Client: The target is the outer membrane lipoprotein Blc from Shewanella: MKKFVVLLALWILTGCAGKPMPVIQDFDLDNYLGTWYEIARIDNRFERGLTEVTAQYRRQGDAVQVINRGFSAQSGEWQQAIGKARFVASANEGRLEVSFFGPFYGNYQILAATKSNDGRYRTALVAGNDLDYLWLLSRQRSLPDDELNLFKEKIRALGIQPDDLVWLTHSPAL

The starting nanobody, numbered sequentially along its chain, is: QVQLQESGGGLVQAGGSLRLSCAASGNDFITTVEGWYRQAPGKEREFVAAIFLGGIAPYADSVKGRFTISRDNAKNTVYLQMNSLKPEDTAVYYCASHSGDYWGQGTQVTVSS

This is the structural model for those sequences.
Amino acid sequence: MKKFVVLLALWILTGCAGKPMPVIQDFDLDNYLGTWYEIARIDNRFERGLTEVTAQYRRQGDAVQVINRGFSAQSGEWQQAIGKARFVASANEGRLEVSFFGPFYGNYQILAATKSNDGRYRTALVAGNDLDYLWLLSRQRSLPDDELNLFKEKIRALGIQPDDLVWLTHSPAL
Amino acid sequence: QVQLQESGGGLVQAGGSLRLSCAASGNDFITTVEGWYRQAPGKEREFVAAIFLGGIAPYADSVKGRFTISRDNAKNTVYLQMNSLKPEDTAVYYCASHSGDYWGQGTQVTVSS
């Protein structure tokens, strides 16, 4: 276990791509754009202590603008990161990479997603370079119990206990 | 819109030091990543250093060990401490944020031999 973690860390430091995971197929970017609420995460140093976390994806030429926001109760202030995403290979699969500054990027792998009746994606399970980075995203501030249970089972199938995630509560719309 | 203002450039002899400052204004949010690029005459703009909230501060290989980036959140200001300067460090230095989408006007650093 420790040997694999060290190898992954060295791989990230050299700028190598993460290990590919199975991602959603027949991906439709236009139906993925817009605002997403972070329902749960594996905690990471970029988001530690943040609540009210959202991501917004906008088409920007051949790329996707990424706007991540979160509230820090510790500082009492909103934080923002703006980056750019692009497809790694094909726009027909949910495998992208995101950069927030310079030549540094991380993988964005959409492992599972559901759609609403209008064809827009509604809930998505996303991994980073590997399963040390995992997000459950939704168009809604909270999930109905049946969809919540569905995605908890998908998380367990990855070898992750849902209780080990940070689960967020979002304030009502104003 | 975010406005970035660099200062601290100038002429310095090789082996000397300079401290660049980048003040940010016009943003309702704390920017979680800011950094520096530089451009020498006839060359493409290149990455120098960045600082992320959470303490990660990557550097270009050419400046690692000589330059130190830091951030003062109370002043909304990012600093680049440049030590052991070489003539090869001569460039216009740009403060940047958001994947380099927002740039300052630049500050000239000239290192004489």

Consultant: Every structure and outcome here is a computed prediction, and no affinity has been measured.

Client: What happens on mutating the binder's threonine 32 to glycine? This CDR1 residue touches the target's Gln79 and hydrogen-bonds to its Gln80 backbone.

Consultant: The design ranks lower, with no reliable binding pose. Glycine loses the side-chain hydrogen bond and probably loosens the loop.

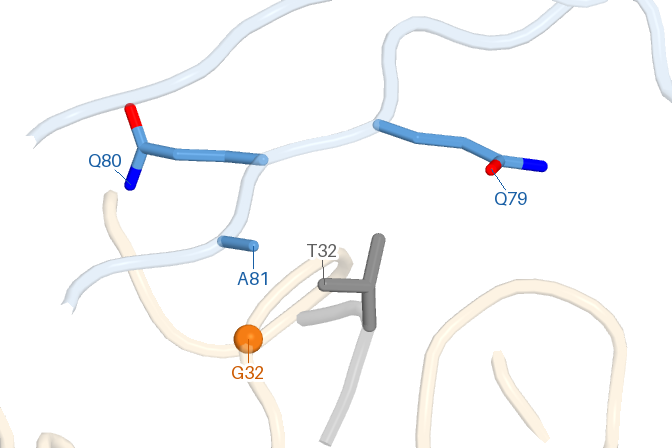
Threonine 32 to glycine near target Gln79 and Gln80, with the old side chain gray, the new residue orange and the target blue. Dashes in these pictures mark polar contacts in a single prediction; some don't hold up in repeat predictions, and the text doesn't count them.

Client: Next door, Val33 rests against target Phe100 and Phe101. What about valine 33 to leucine?

Consultant: The predicted effect is strongly negative, and the placement becomes uncertain. Leucine is also hydrophobic, but may reach too far for the space beside those rings.

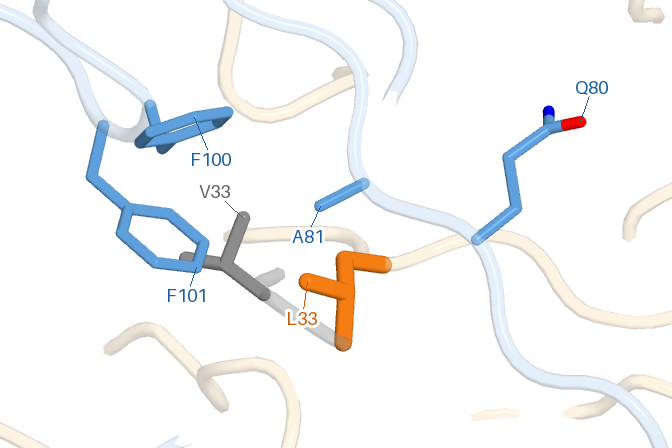
Valine 33 to leucine beside target Phe100 and Phe101.

Client: And serine 99 to leucine in CDR3? The binder's serine only grazes target residues 82 to 84 and 99 to 101.

Consultant: That ranks far lower, without a dependable pose. A bulky nonpolar group may fit poorly against the polar backbone there.

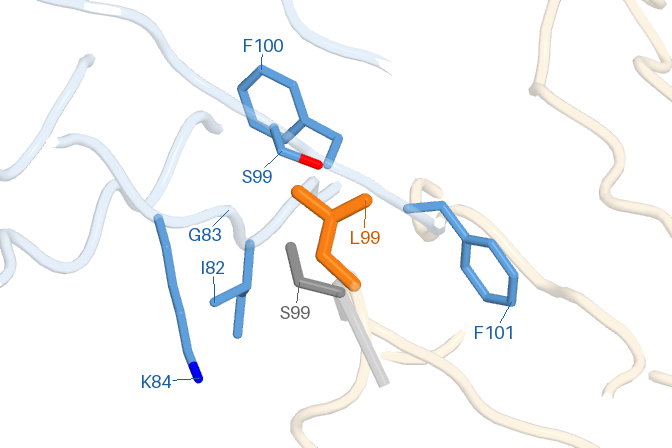
Serine 99 to leucine, overlaid on the earlier pose, near target Ile82, Lys84 and Phe100.

Client: In CDR1, Phe29 lies against target Arg69, Trp78 and Gln80. How does phenylalanine 29 to valine fare?

Consultant: It underperforms in silico, and no convincing complex emerges. The ring may support either those contacts or the loop's own shape.

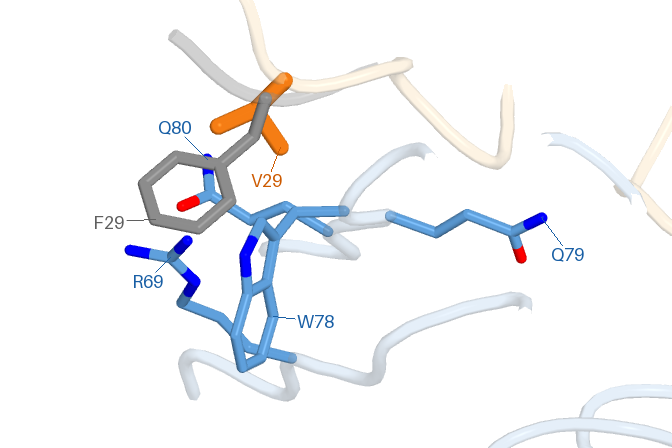
Phenylalanine 29 to valine near target Arg69, Trp78 and Gln80.

Client: What about serine 97 to aspartate, at a CDR3 position with no consistent target contact?

Consultant: It is predicted to destabilize the complex greatly, leaving the pose unresolved. Contacts don't explain this, though a charge might disturb the base of CDR3.

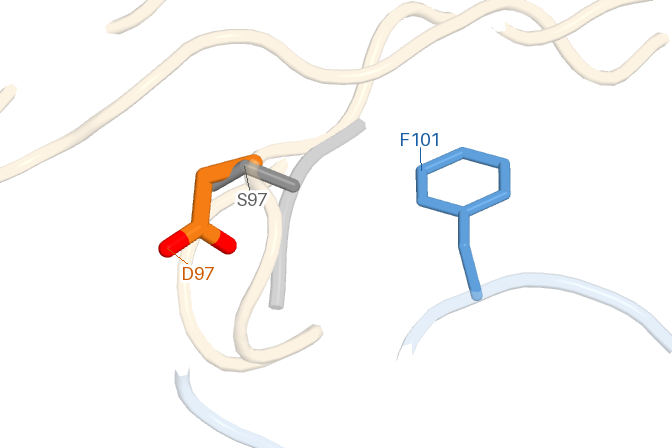
Serine 97 to aspartate, overlaid on the earlier pose, near target Phe101.

Client: Suppose the binder's lightly touching serine 99 goes to asparagine?

Consultant: The design ranks higher and becomes the parent sequence. Asn99 hydrogen-bonds to the target's Ser99 side chain and its Ser99 and Gly102 backbone, and nestles against Ser99 and Phe100. Binder Leu53 also gains contact with target Ala81. An amide can both donate and accept hydrogen bonds, which likely suits this site in a way leucine cannot.

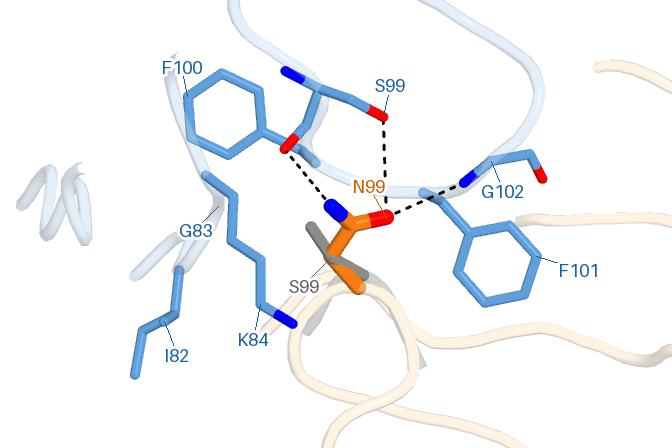
Serine 99 to asparagine beside target Ser99, Phe100 and Gly102.

Client: Ala96 in CDR3 touches target Phe101. What does alanine 96 to proline do?

Consultant: It is predicted to bind much worse, with no trustworthy pose. Proline lacks a backbone NH and may distort the strand leading into CDR3.

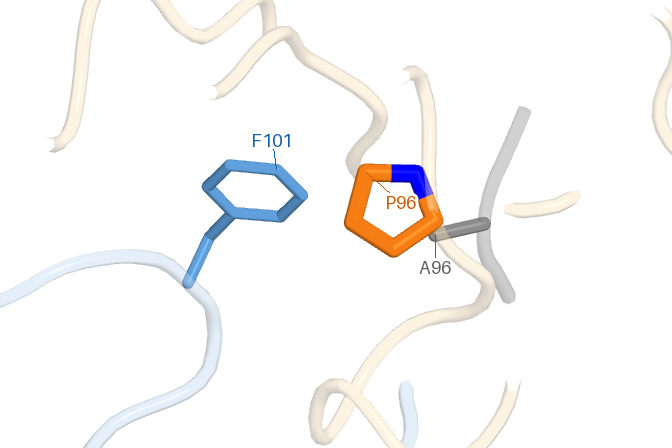
Alanine 96 to proline beside target Phe101.

Client: The binder's Asp101, also in CDR3, forms a salt bridge with target Lys84. What about aspartate 101 to tyrosine?

Consultant: The predicted effect is negative. Tyrosine leans on target Ile82 instead, CDR1 contacts rearrange, and binder Leu53 leaves target Ala81. The added packing apparently cannot replace the charge pair.

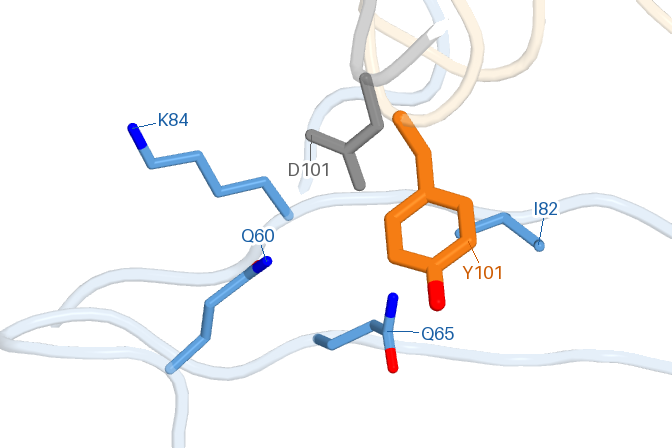
Aspartate 101 to tyrosine near target Ile82 and Lys84.

Client: In the current parent sequence, Thr32 pairs backbone to backbone with target Gln80. And threonine 32 to isoleucine?

Consultant: This ranks lower. Isoleucine contacts target Gln80 and Ala81, and the pose shifts. Binder Phe29 gains contacts, but Thr31 loses its backbone bond to target Gln80, and Ile30 and Leu53 lose some packing. The larger, nonpolar side chain seems to upset the pairing along this strand.

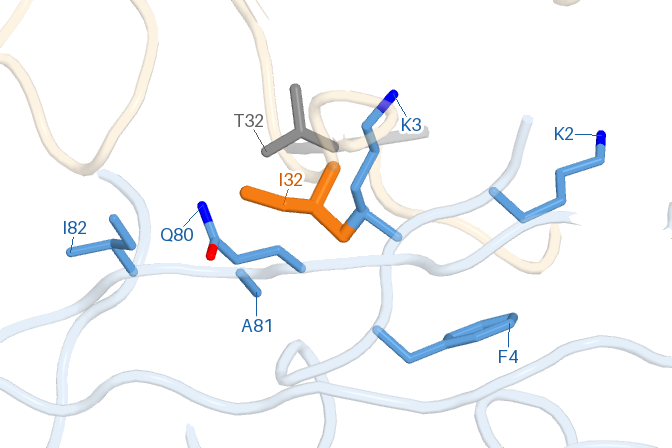
Threonine 32 to isoleucine near target Gln80 and Ala81, with the old binder overlaid on the new pose.

Client: Gly35 in CDR1 just brushes target Phe101. How about glycine 35 to aspartate?

Consultant: It underperforms badly in silico and yields no credible pose. Aspartate probably puts both bulk and charge where the target's ring needs to sit.

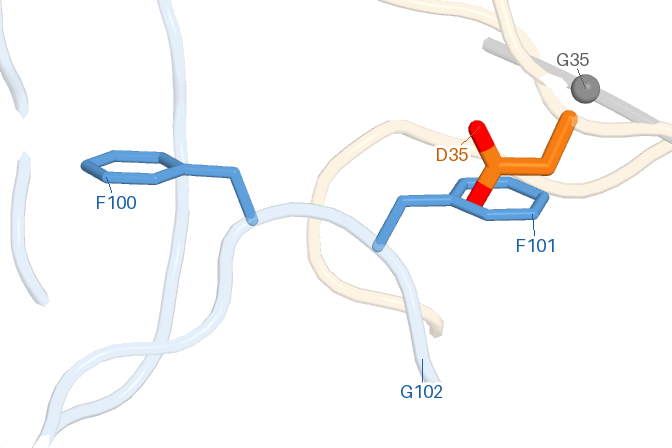
Glycine 35 to aspartate, overlaid on the earlier pose, near target Phe101.

Client: What if aspartate 101, the partner of target Lys84, goes to valine?

Consultant: The design is predicted to bind worse. Valine finds no lasting contact, and binder Leu53 loses target Ala81, although binder Pro58 picks up target Leu13. Both uncharged replacements rank lower, suggesting that the salt bridge matters.

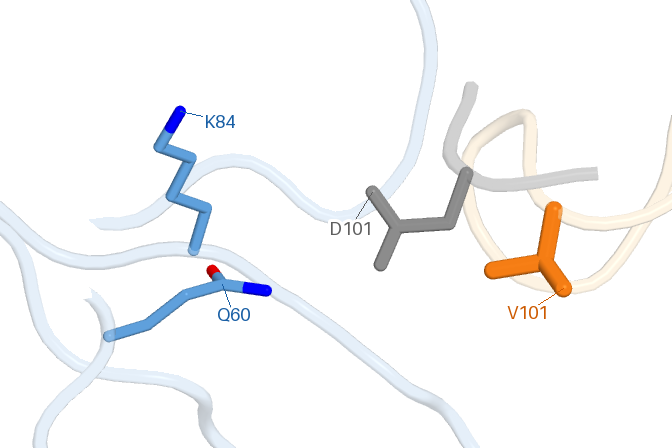
Aspartate 101 to valine near target Gln60 and Lys84.

Client: Binder Asn99 bonds to target Ser99 and Gly102. What comes of asparagine 99 to histidine?

Consultant: It ranks below the parent sequence. Histidine keeps a hydrogen bond to target Ser99 and also touches Lys84, Phe100 and Phe101, but the bonds to the target's backbone disappear. Their geometry seems to count for more than extra contact.

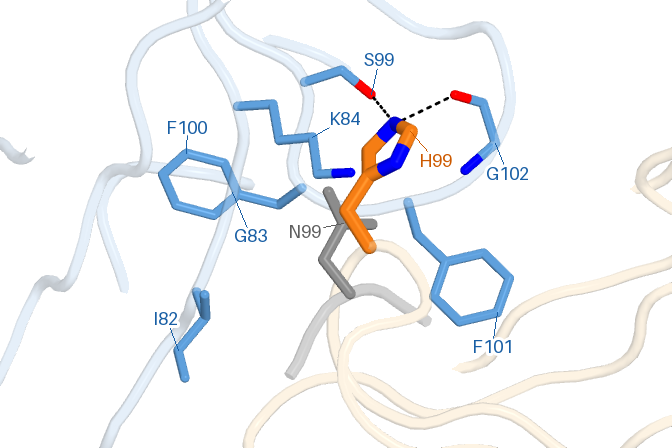
Asparagine 99 to histidine near target Lys84, Ser99, Phe100 and Phe101.

Client: Over in CDR2, Ile56 sits against target Arg45 and Phe46. What about isoleucine 56 to valine?

Consultant: That outperforms the parent sequence in silico and is carried forward alongside Asn99. Valine touches the same residues, so the contacts offer no clear reason. One less carbon may simply fit more comfortably.

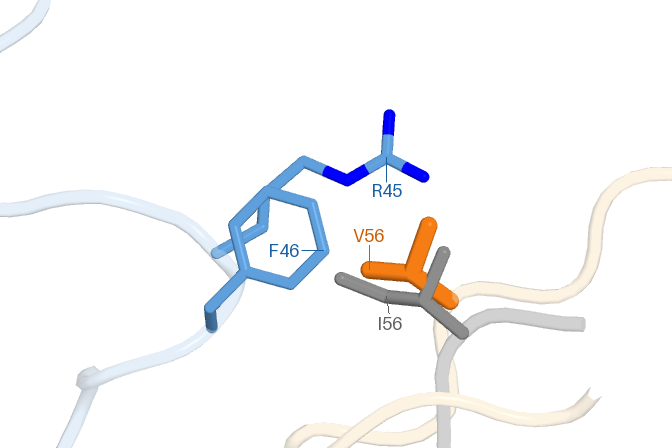
Isoleucine 56 to valine beside target Arg45 and Phe46.

Client: Binder Phe29 now has no regular target contact. What does phenylalanine 29 to tyrosine do?

Consultant: The predicted effect is positive, so Tyr29 joins the parent sequence. It makes no regular contact either. Binder Tyr37 gains packing against target Gly102, while Thr31 and Leu53 lose target Gln79 and Ala81, respectively. The benefit may be indirect. Given the valine result, an aromatic ring here could help shape CDR1.

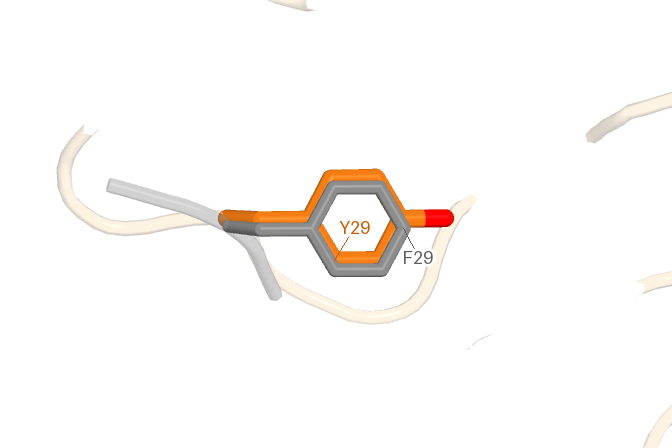
Phenylalanine 29 to tyrosine, with no target residue close enough to be drawn.

Client: Gly54 in CDR2 skims target Arg45 and Phe46. And glycine 54 to asparagine?

Consultant: It ranks much lower. Asparagine hydrogen-bonds to the backbone of both residues, but binder Ile30 loses target Gln79, and binder Pro58 trades target Phe104 for Leu8. The turn may need glycine's small size or unusual backbone angles more than new hydrogen bonds.

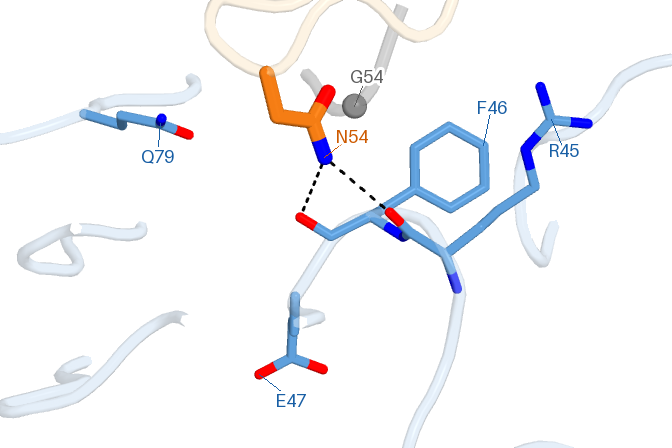
Glycine 54 to asparagine beside target Arg45 and Phe46.

Client: How about proline 58 to leucine, where CDR2 meets target Phe104?

Consultant: That is predicted to destabilize the complex. Leucine still touches Phe104, so no lost contact explains it. Proline's rigid ring may hold this segment in a better shape.

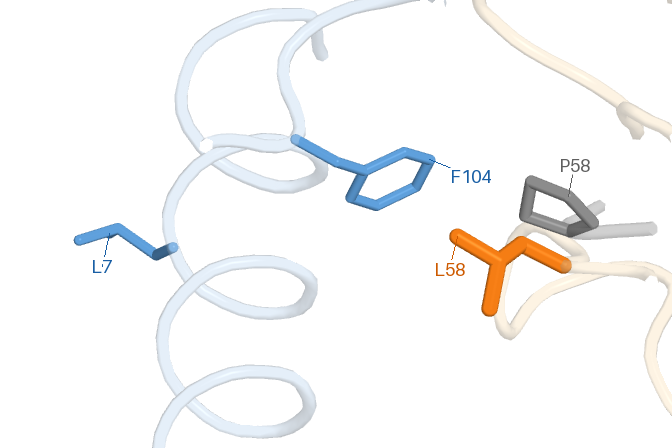
Proline 58 to leucine near target Leu7 and Phe104.

Client: Thr32 now lies against target Gln80 and hydrogen-bonds to its backbone. What about threonine 32 to valine?

Consultant: The predicted effect is large and negative. Valine hardly reaches Gln80, and binder Tyr37 loses its packing against target Gly102. Valine has nearly threonine's shape, so the missing hydroxyl is the likely cause. Glycine and isoleucine lack it too.

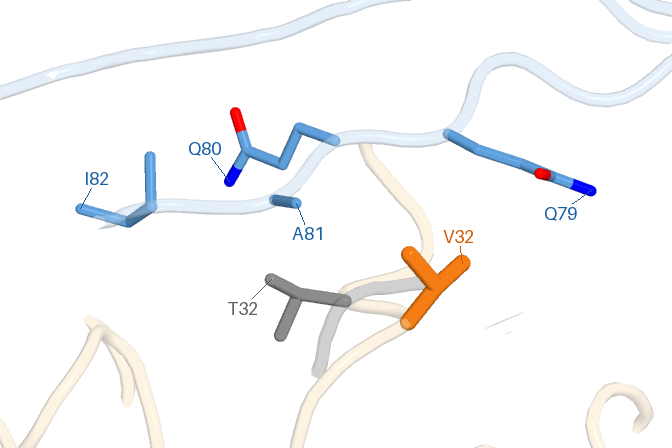
Threonine 32 to valine near target Gln79, Gln80 and Ala81.

Client: Phe52 in CDR2 contacts target Phe46 and Phe101. What happens with phenylalanine 52 to tyrosine?

Consultant: It underperforms in silico. Tyrosine keeps both contacts and adds a hydrogen bond to the target's Phe101 backbone. However, binder Asn99 loses its own bond to that backbone, and binder Tyr37 loses packing against target Gly102. Accommodating the hydroxyl may disturb the existing network.

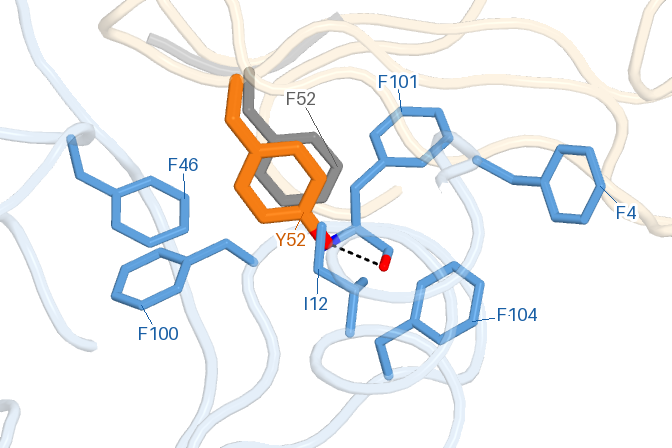
Phenylalanine 52 to tyrosine beside target Phe46 and Phe101.

Client: Which design is best overall?

Consultant: The one combining serine 99 to asparagine, isoleucine 56 to valine and phenylalanine 29 to tyrosine. It ranks far above the start, though its predicted interface is only moderately confident.

Its sequence is: QVQLQESGGGLVQAGGSLRLSCAASGNDYITTVEGWYRQAPGKEREFVAAIFLGGVAPYADSVKGRFTISRDNAKNTVYLQMNSLKPEDTAVYYCASHNGDYWGQGTQVTVSS

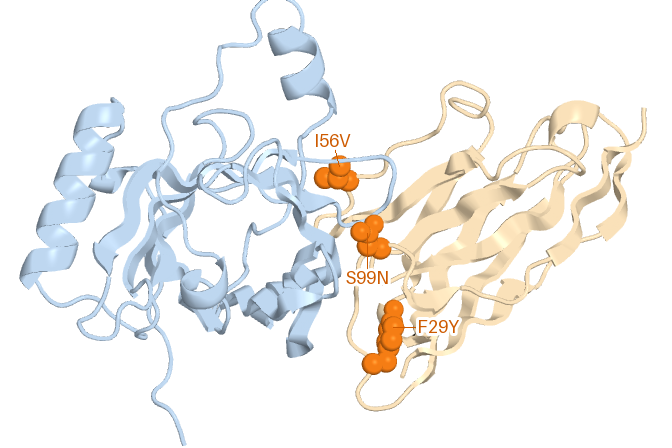
The final complex, with the target pale blue, the binder pale orange and the side chains that differ from the start as orange spheres.

Client: So what does this target want from a binder?

Consultant: The predictions favor a snug, largely hydrophobic cradle for target Phe101, formed by binder Val33, Tyr37, Phe47, Ala50, Phe52 and Ala96, with Gly35 leaving room. On its flanks, binder Val56 meets target Arg45 and Phe46, and Pro58 meets target Phe104.

They also favor well-placed polar groups: binder Thr31's backbone and Thr32's hydroxyl at target Gln80, Asn99's amide against the backbone of the target's 99 to 102 stretch, and Asp101's negative charge opposite target Lys84. Binder Tyr29, Gly54 and Ser97 are preferred despite little direct contact, perhaps for loop shape.

The predictions argue against extra bulk at binder positions 33 and 54, aspartate at 35 or 97, proline at 96, and losing the hydroxyl at 32 or the charge at 101. A new hydrogen bond, as at 52 or 54, is not favored when it costs existing contacts.